# Substitutions in a minibinder against an anti-sigma factor antagonist

The starting design was a 77-residue minibinder directed at an anti-sigma factor antagonist from Planctomycetota.

Target sequence: MPYSLSKHGAAVVAHLTGTVSGSDWVKLIDDLDELIGRGPSRVVLDLTDLESIDSSGLGSIVQLVSRCRMRGSAVGIANPNAFVTGVLEVTRLDQWIGVSKTVDQAIADVGMTS

Starting binder sequence: SKAREVFLEEDEDGDIVLNVVFERGGKEIDKDLNLSDPVERAEAVRAIMEVKGASEAYARQLLRVSVEAFKELRRAQ

Computed backbone of the complex, before any changes:
Amino acid sequence: MPYSLSKHGAAVVAHLTGTVSGSDWVKLIDDLDELIGRGPSRVVLDLTDLESIDSSGLGSIVQLVSRCRMRGSAVGIANPNAFVTGVLEVTRLDQWIGVSKTVDQAIADVGMTS
Amino acid sequence: SKAREVFLEEDEDGDIVLNVVFERGGKEIDKDLNLSDPVERAEAVRAIMEVKGASEAYARQLLRVSVEAFKELRRAQ
């Protein structure tokens, strides 16, 4: 699977690997919805091993963030590579979604914003 | 003047532009490059090379992916 979910206290970390297709994003969102619906939720997308992102992936991230925020949950992005960082900056998504250099920092940041 | 930041916008005519932010004389100024114009698109690639410290090939790829993503995000709204 191109992702795995793990709990870190009140936060859920989604570790994305390799290439993630549009259907993988839908499944990830569904899995997170089931997990998030059980209590206060803070989500970190760990992009450490994500090489690139296409338009469907960015759209899926926006959808996830929107759904989380409608529930009062916080979402952050951790450790994107230079190319993905550039895409986030050029599209200005980095101003809408918190971006951190480490997973631990992203976990701390989503814990403070809810 | 040295380019400090680049980002995509939609202008008042609905065209996708790359906004390039410069610092000149202690003030930020900006310039829109219309990506439908081949000359302005070439200038946009060079601005990305400068701001990101990247090769032309990398800057072209970054611009292409970002424009496609920006269009998709606009359609989702």
């Amino acid at each position: 699977m191109p992702y795995s979910l793990s709990k870190h206290g009140a936060a859920v970390v989604a570790h994305l690997t390799g290439t993630v297709s549009g259907s993988d994003w839908v499944k990830l969102i569904d899995d997170l919805d089931e997990l998030i619906g059980r209590g206060p939720s803070r989500v970190v997308l760990d992009l450490t091993d994500l090489e690139s992102i296409d338009s469907s992936g960015l759209g899926s991230i926006v959808q996830l963030v929107s759904r989380c925020r409608m529930r009062g949950s916080a979402v952050g992005i951790a450790n994107p590579n230079a190319f993905v960082t550039g895409v986030l900056e050029v599209t200005r998504l980095d101003q809408w979604i918190g971006v951190s250099k480490t997973v631990d920092q992203a976990i701390a940041d989503v814990g403070m914003t809810s | 003047s040295k380019a400090r930041e680049v980002f995509l916008e939609e202008d008042e005519d609905g065209d996708i532009v790359l906004n390039v932010v410069f610092e000149r004389g202690g003030k930020e100024i900006d310039k829109d490059l219309n990506l439908s114009d081949p000359v302005e698109r070439a200038e946009a690639v060079r601005a990305i090379m400068e701001v990101k410290g990247a090769s032309e090939a990398y800057a072209r790829q970054l611009l292409r992916v970002s424009v496609e993503a920006f269009k998709e995000l606009r359609r989702a709204q």

The binder laid its second helix across a largely hydrophobic, helical face of the target. Binder residues Tyr58, Gln61, Leu62, Val65 and Ser66 covered a patch formed by the target's Phe83, Gly86, Val87 and Val90. Further along, the binder's Ala69, Glu72 and Leu73 reached the target's Leu58, Ser55, Val62 and Leu93.

On the binder's first strand, Phe7 lay against target Arg92, and Leu8 made a main-chain hydrogen bond with target Val90. Lys52, on the binder's first helix, formed a salt bridge with target Glu89.

All structures and binding effects described here were predicted by computation, and none is an experimental result. Each candidate was compared with its parent, the best design up to that point.

## Candidate 1

The binder received isoleucine in place of Leu62, a second-helix residue that touched the target's Phe83, Gly86 and Val87. The modelled interface improved, and this candidate became the parent.

Ile62 met the same three residues, so its branch nearer the backbone may simply have fitted the patch better. Elsewhere, binder Glu72 gained a hydrogen bond to target Ser55 and binder Val65 reached target Asp54, while binder Tyr58 lost its hydrogen bond to the backbone of target Phe83.

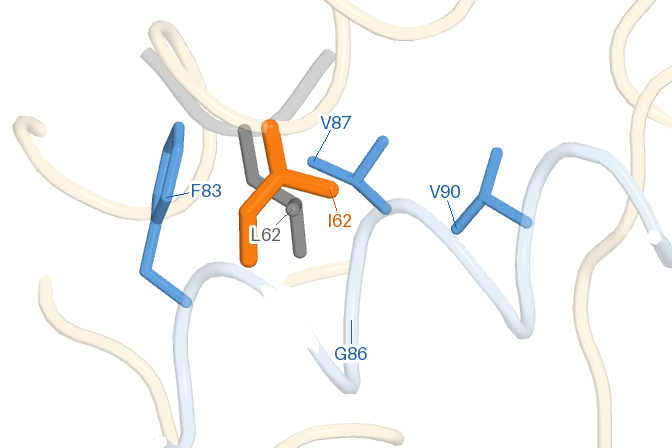
Isoleucine (new side chain, orange) in place of binder Leu62 (old side chain, gray), with target Phe83, Gly86, Val87 and Val90 in blue. Here and below, any dashes link polar atoms that lie close in one sampled model; the discussion ignores those that don't recur across predictions.

## Candidate 2

The second helix took leucine in place of Tyr58, which rested on target Phe83, and leucine in place of Ala69, which touched target Ser55 and Leu58. Predicted binding was improved, and both substitutions were carried forward.

The binder's new Leu58 still met Phe83, and its Leu69 lay against the target's Leu58. Binder Val65 shifted from target Asp54 to Ser55. A larger nonpolar residue at position 69 plausibly buried more surface, but neither substitution could be credited alone.

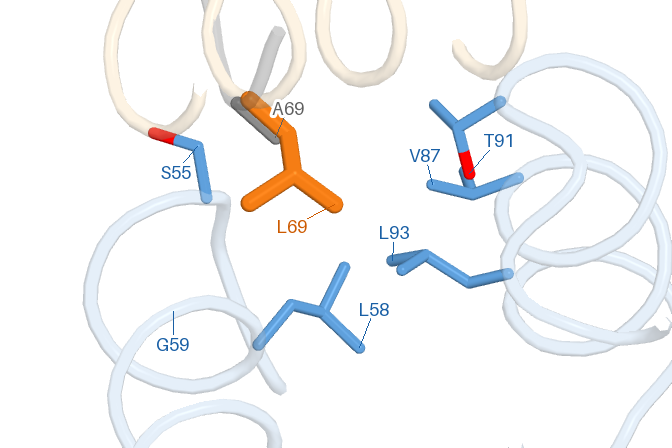
Leucine in place of binder Ala69, with target Ser55, Leu58, Val87, Thr91 and Leu93.

## Candidate 3

This candidate carried glycine in place of binder Leu58, a neighbor of target Phe83, and tyrosine in place of binder Glu68, which in the parent hydrogen-bonded to target Ser55. The modelled interaction got weaker, so the parent was kept.

Gly58 made no steady contact. Tyr68 leaned on Ser55 without a hydrogen bond, and binder Glu72 lost hold of that serine. Glycine may have loosened the helix, or the tyrosine may have crowded Ser55; the two effects could not be separated.

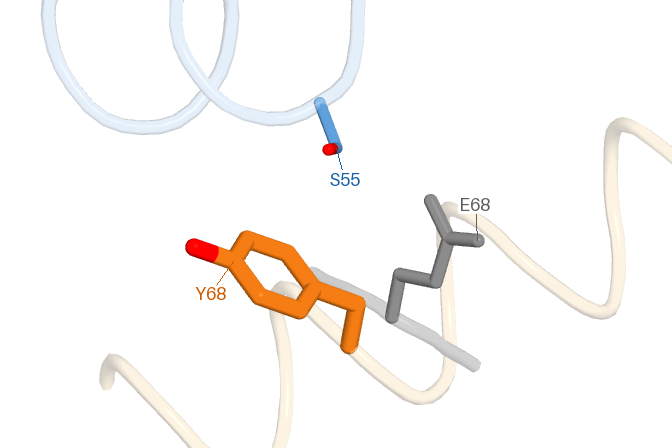
Tyrosine in place of binder Glu68, beside target Ser55.

## Candidate 4

Histidine was put in place of binder Glu72, a second-helix residue hydrogen-bonded to target Ser55. Predicted binding was essentially unchanged, and the parent stayed.

His72 left the serine and only grazed target Gly59. The hydrogen bond was apparently dispensable, as is common where water can supply an alternative partner.

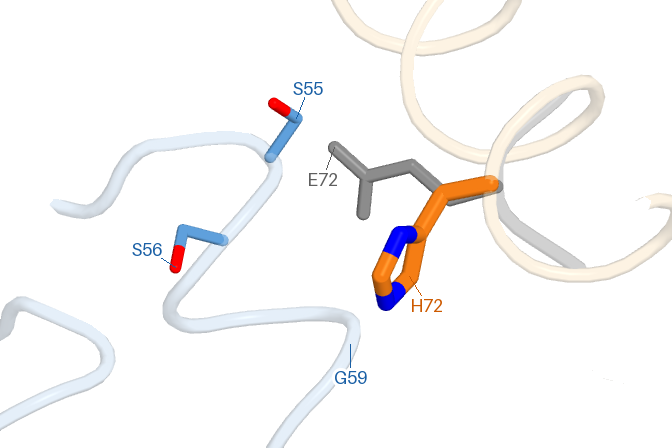
Histidine in place of binder Glu72, with target Ser55, Ser56 and Gly59.

## Candidate 5

The substitution was alanine in place of binder Val65, which touched the target's Ser55, Phe83 and Val87 from the middle of the second helix. The modelled interface was about as good as before, and valine was retained.

Ala65 reached only Phe83, and binder Glu72 came away from Ser55. Alanine's strong preference for helices may have offset the lost packing.

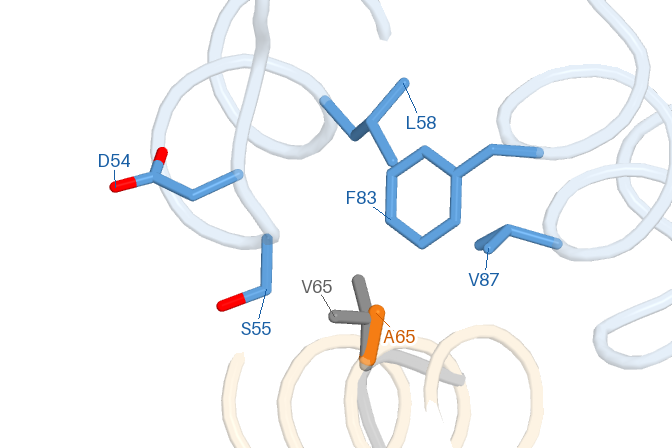
Alanine in place of binder Val65, with target Ser55, Phe83 and Val87.

## Candidate 6

The binder had methionine in place of Leu8 on its first strand and leucine in place of Ser66 on its second helix. Both original residues touched target Val90. The pair was predicted to weaken binding greatly and was discarded.

Met8 kept the main-chain hydrogen bond, but its side chain moved to target Thr91. Leu66 still met Val90, while binder Val65 and Leu73 lost target Ser55 and Val62, respectively. A bulky residue at position 66 may have propped the helix away, although methionine could also have contributed.

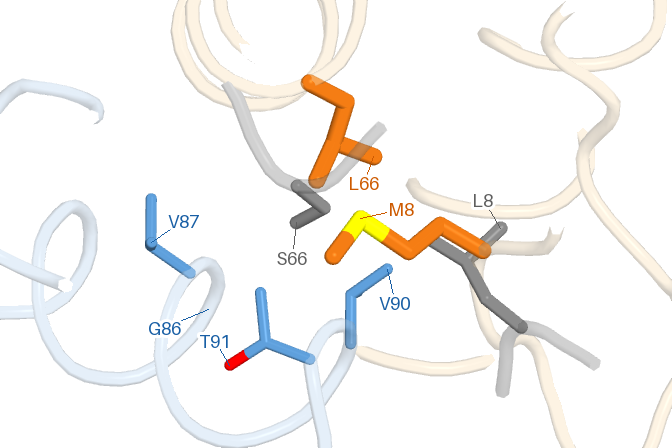
Leucine in place of binder Ser66 and methionine in place of Leu8, with target Gly86, Val87, Val90 and Thr91.

## Candidate 7

Isoleucine stood in place of binder Leu73, which met the target's Val62 and Leu93 late in the second helix. The modelled interaction hardly changed, and the parent remained.

Ile73 touched only Leu93, which binder Leu69 now reached as well. One hydrophobic contact seemed to compensate for another.

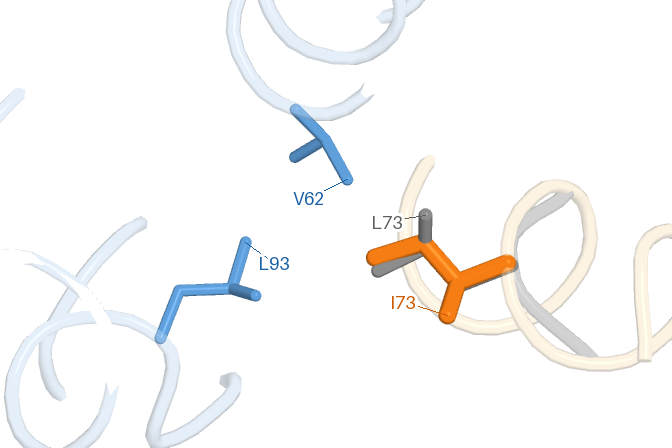
Isoleucine in place of binder Leu73, with target Val62 and Leu93.

## Candidate 8

Here the binder carried tyrosine in place of Leu69, the partner of target Leu58. Predicted binding stayed level, so leucine was kept.

Tyr69 spread across the target's Ser55, Leu58, Thr91 and Leu93. Nearby contacts were rearranged: binder Phe70 gained target Thr91, for example, while binder Leu73 lost target Val62. The site evidently had room for a ring, but the wider footprint brought no net benefit.

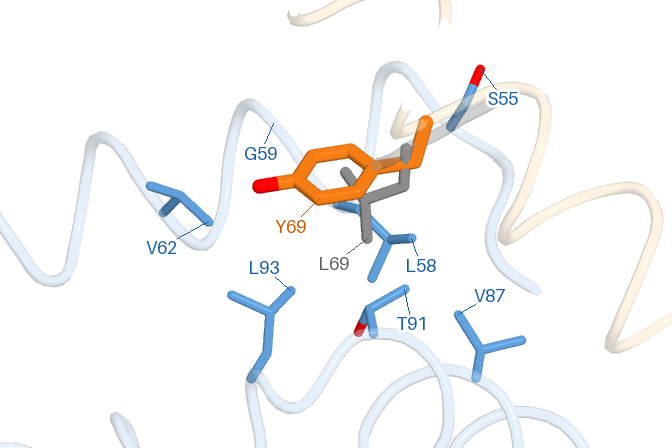
Tyrosine in place of binder Leu69, with target Ser55, Leu58, Thr91 and Leu93.

## Candidate 9

The first strand received arginine in place of Phe7, which lay against Arg92 in a target loop. The substitution was predicted neither to strengthen nor to weaken binding, and it was not adopted.

Binder Arg7 still lay against Arg92, bringing two positive charges together. Arginine side chains can stack, and surrounding water may have softened the repulsion.

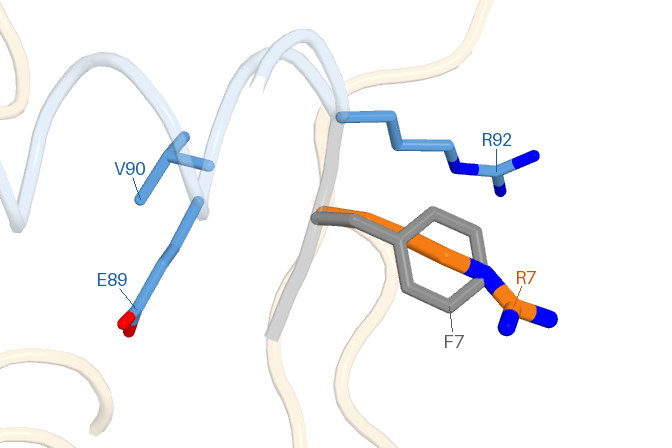
Arginine in place of binder Phe7, with target Glu89, Val90 and Arg92.

## Candidate 10

This candidate combined aspartate in place of binder Ser66, next to target Val90, with methionine in place of binder Leu69, next to target Leu58. The modelled interface deteriorated sharply, and the parent was retained.

The binder could not be placed reliably, so its new contacts were unknown. Because position 69 had accepted alanine, leucine and tyrosine, suspicion fell on Asp66, whose charge would be costly to bury against a valine. That remained an inference.

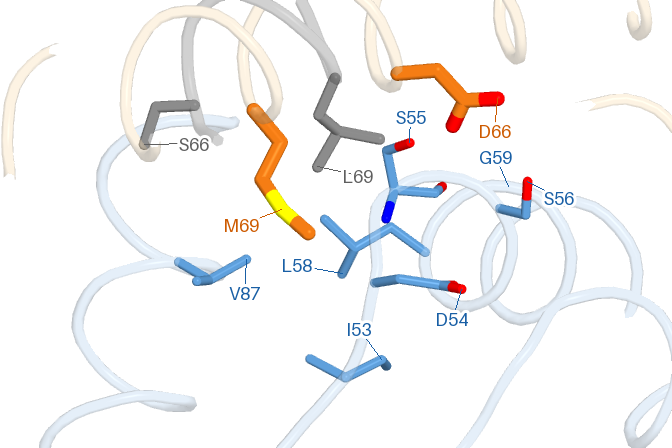
Methionine in place of binder Leu69 and aspartate in place of Ser66, with target Ser55, Leu58, Gly59 and Val87.

## Candidate 11

Isoleucine was tried in place of binder Leu8, which met target Val90 through both backbone and side chain. Predicted binding was about the same, and the parent stood.

Ile8 preserved both interactions, as might be expected of a similarly sized hydrophobic residue well suited to strands.

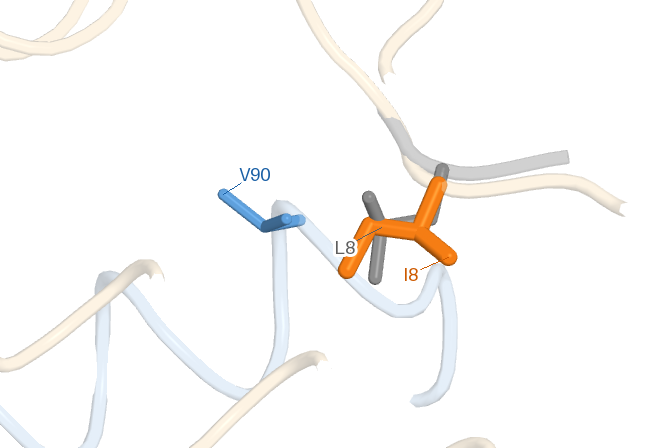
Isoleucine in place of binder Leu8, beside target Val90.

## Candidate 12

The binder carried phenylalanine in place of Ile62, which covered target Phe83, Gly86 and Val87, and tyrosine in place of Glu68, a hydrogen-bond partner of target Ser55. The modelled interaction got much weaker, and neither substitution was kept.

Phe62 extended to target Val90, while binder Leu8 and Ser66 lost their side-chain contacts with it. Tyr68 rested on Ser55, and binder Glu72 lost its hydrogen bond there. A new salt bridge between binder Glu9 and target Arg92 did not compensate. The ring at position 62 may have been too large for its site, but Tyr68, shared with candidate 3, was also suspect.

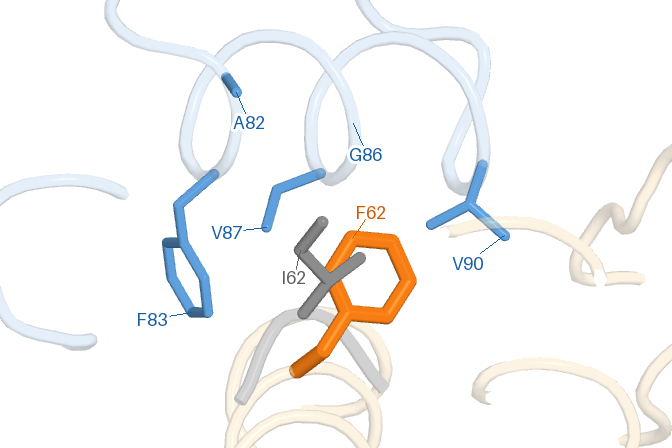
Phenylalanine in place of binder Ile62, with target Phe83, Gly86, Val87 and Val90.

## Candidate 13

The substitutions were methionine in place of binder Phe7, beside target Arg92, and asparagine in place of binder Ile62, over target Phe83, Gly86 and Val87. Predicted binding was reduced, so the parent stayed.

Met7 maintained the contact with Arg92. Asn62, however, only brushed the hydrophobic patch, and binder Leu58 lost target Phe83. Since position 7 had tolerated even arginine, the polar amide at position 62 was the likelier cause.

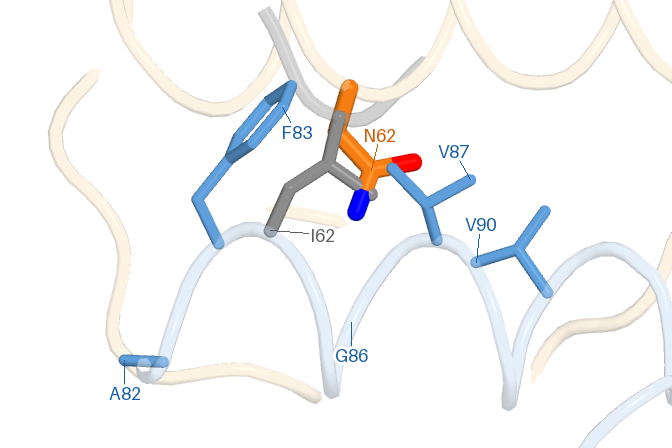
Asparagine in place of binder Ile62, with target Phe83, Gly86, Val87 and Val90.

## Candidate 14

Leucine returned in place of binder Ile62, over the target's Phe83 patch, together with tryptophan in place of binder Ser66, beside target Val90. The combination was predicted to weaken binding severely and was dropped.

No dependable bound arrangement emerged. Leu62 had been compatible with docking in the starting design, which suggested that the large tryptophan ring could not fit beside Val90.

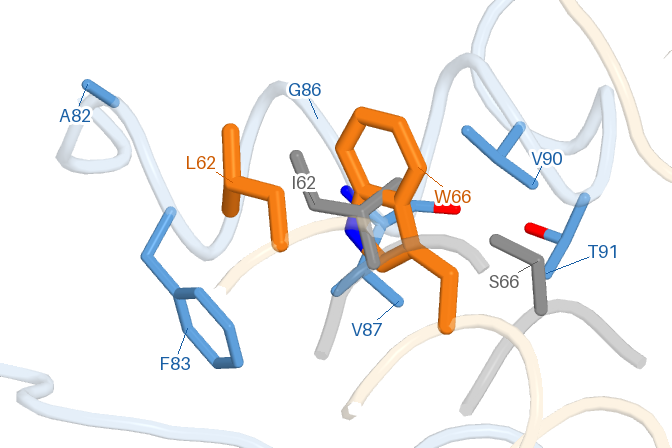
Leucine in place of binder Ile62 and tryptophan in place of Ser66, with target Phe83, Gly86, Val87 and Val90.

## Candidate 15

Tyrosine was put in place of binder Glu5, a first-strand residue in marginal contact with target Gln95. The modelled interface neither improved nor deteriorated, and the parent was kept.

Tyr5 found no lasting partner, probably because this position lay at the fringe of the interface.

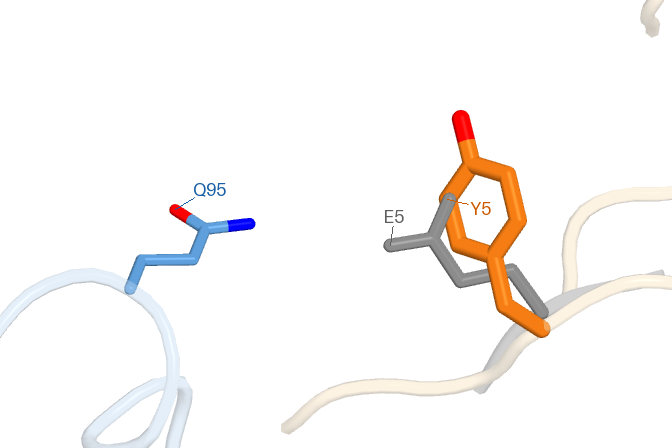
Tyrosine in place of binder Glu5, with target Gln95.

## Candidate 16

The second helix took methionine in place of Leu58, which touched target Phe83. Predicted binding showed no clear change, and leucine stayed.

Binder Met58 met target Ala82 instead, and binder Leu69 gained target Leu93. The flexible side chain seemed to have traded one small nonpolar contact for another.

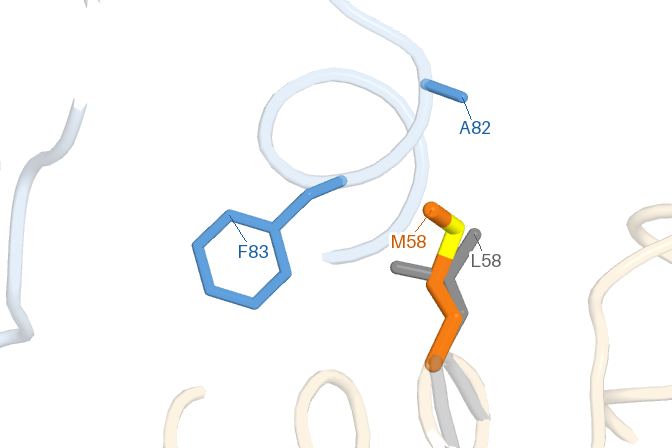
Methionine in place of binder Leu58, with target Ala82 and Phe83.

## Candidate 17

This candidate had leucine in place of binder Glu68, which hydrogen-bonded to target Ser55. The modelled interaction remained comparable, and glutamate was retained.

Leu68 scarcely reached the serine. Loss of this hydrogen bond was therefore unlikely, by itself, to explain candidates 3 and 12. Tyrosine's bulk and the accompanying substitutions were better explanations.

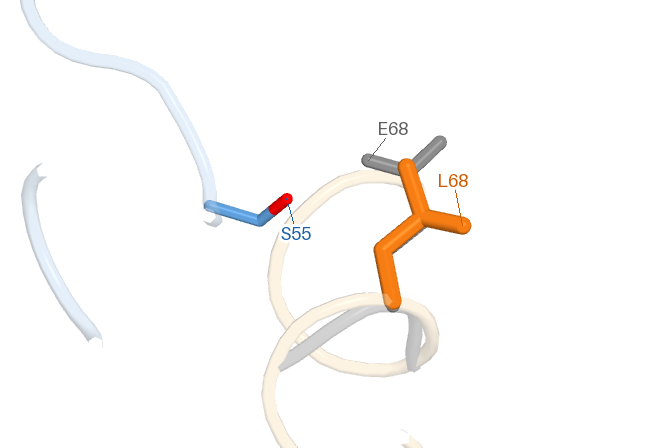
Leucine in place of binder Glu68, beside target Ser55.

## Candidate 18

Aspartate stood in place of binder Leu58, the neighbor of target Phe83. Predicted binding was effectively unchanged, and the parent remained.

Asp58 had no persistent target contact, while binder Leu69 picked up target Leu93. Position 58 apparently did not need to touch Phe83, so the loss of that contact was an unlikely explanation for candidate 3.

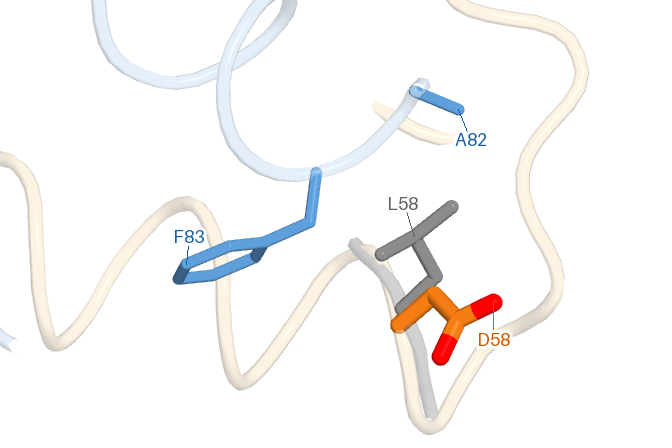
Aspartate in place of binder Leu58, with target Ala82 and Phe83.

## Candidate 19

The first strand received aspartate in place of Glu5, which just reached target Gln95. The modelled interface was much as before, and the substitution was not adopted.

The shorter Asp5 made no steady contact. Like the tyrosine result, this suggested that the position contributed little.

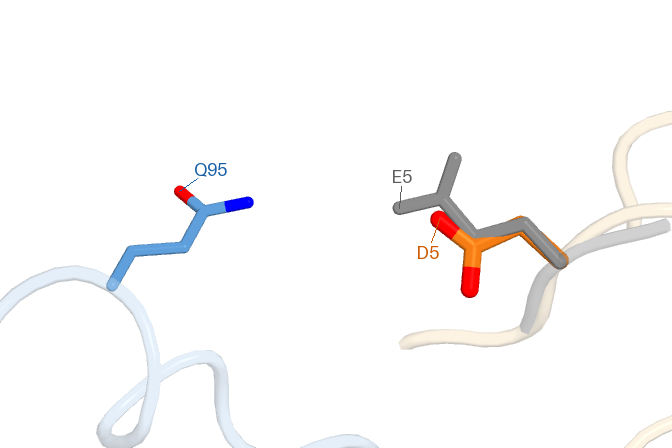
Aspartate in place of binder Glu5, with target Gln95.

## The best design and what the target favors

Candidate 2 was the best design overall. It carried leucine in place of Tyr58, isoleucine in place of Leu62 and leucine in place of Ala69. Its interface was modelled with confidence, and its predicted binding was far better than that of the starting design.

Final binder sequence: SKAREVFLEEDEDGDIVLNVVFERGGKEIDKDLNLSDPVERAEAVRAIMEVKGASEALARQILRVSVELFKELRRAQ

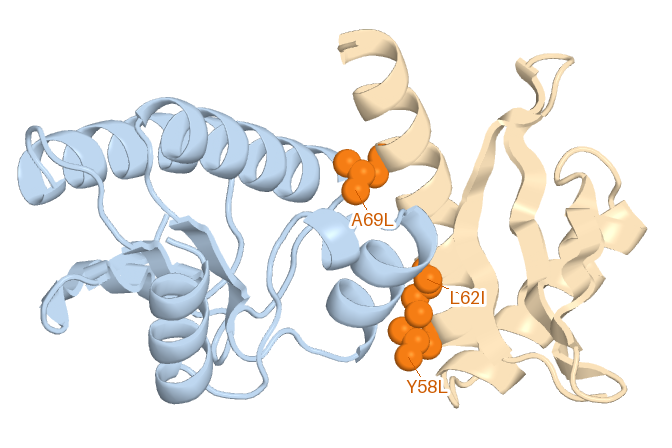
The final complex, with the target in pale blue, the binder in pale orange and side chains that differ from the start as orange spheres.

The predictions favored a helix fitted closely to the target's hydrophobic face. Over target Phe83, Gly86 and Val87, binder position 62 did best with a medium-sized aliphatic residue, isoleucine ahead of leucine. Beside target Val90, they favored keeping the small, uncharged Ser66. Against target Leu58, leucine and tyrosine served equally at binder position 69, and either leucine or isoleucine suited positions 8 and 73. The main-chain hydrogen bond from binder position 8 to target Val90, the salt bridge from binder Lys52 to target Glu89 and the contact of binder Gln61 with target Phe83 all persisted, although their importance was not tested.

Binder positions 5, 7, 58, 65, 68 and 72 each accepted at least one substitution with little predicted effect, and neither hydrogen bond to target Ser55 appeared individually essential. The predictions argued against bulk or charge at position 66 and against an aromatic or polar residue at position 62, and more tentatively against glycine at 58 and tyrosine at 68. All of these warnings came from paired substitutions, but the one at position 66 was the most consistent: every candidate that replaced that serine suffered a large loss of predicted binding.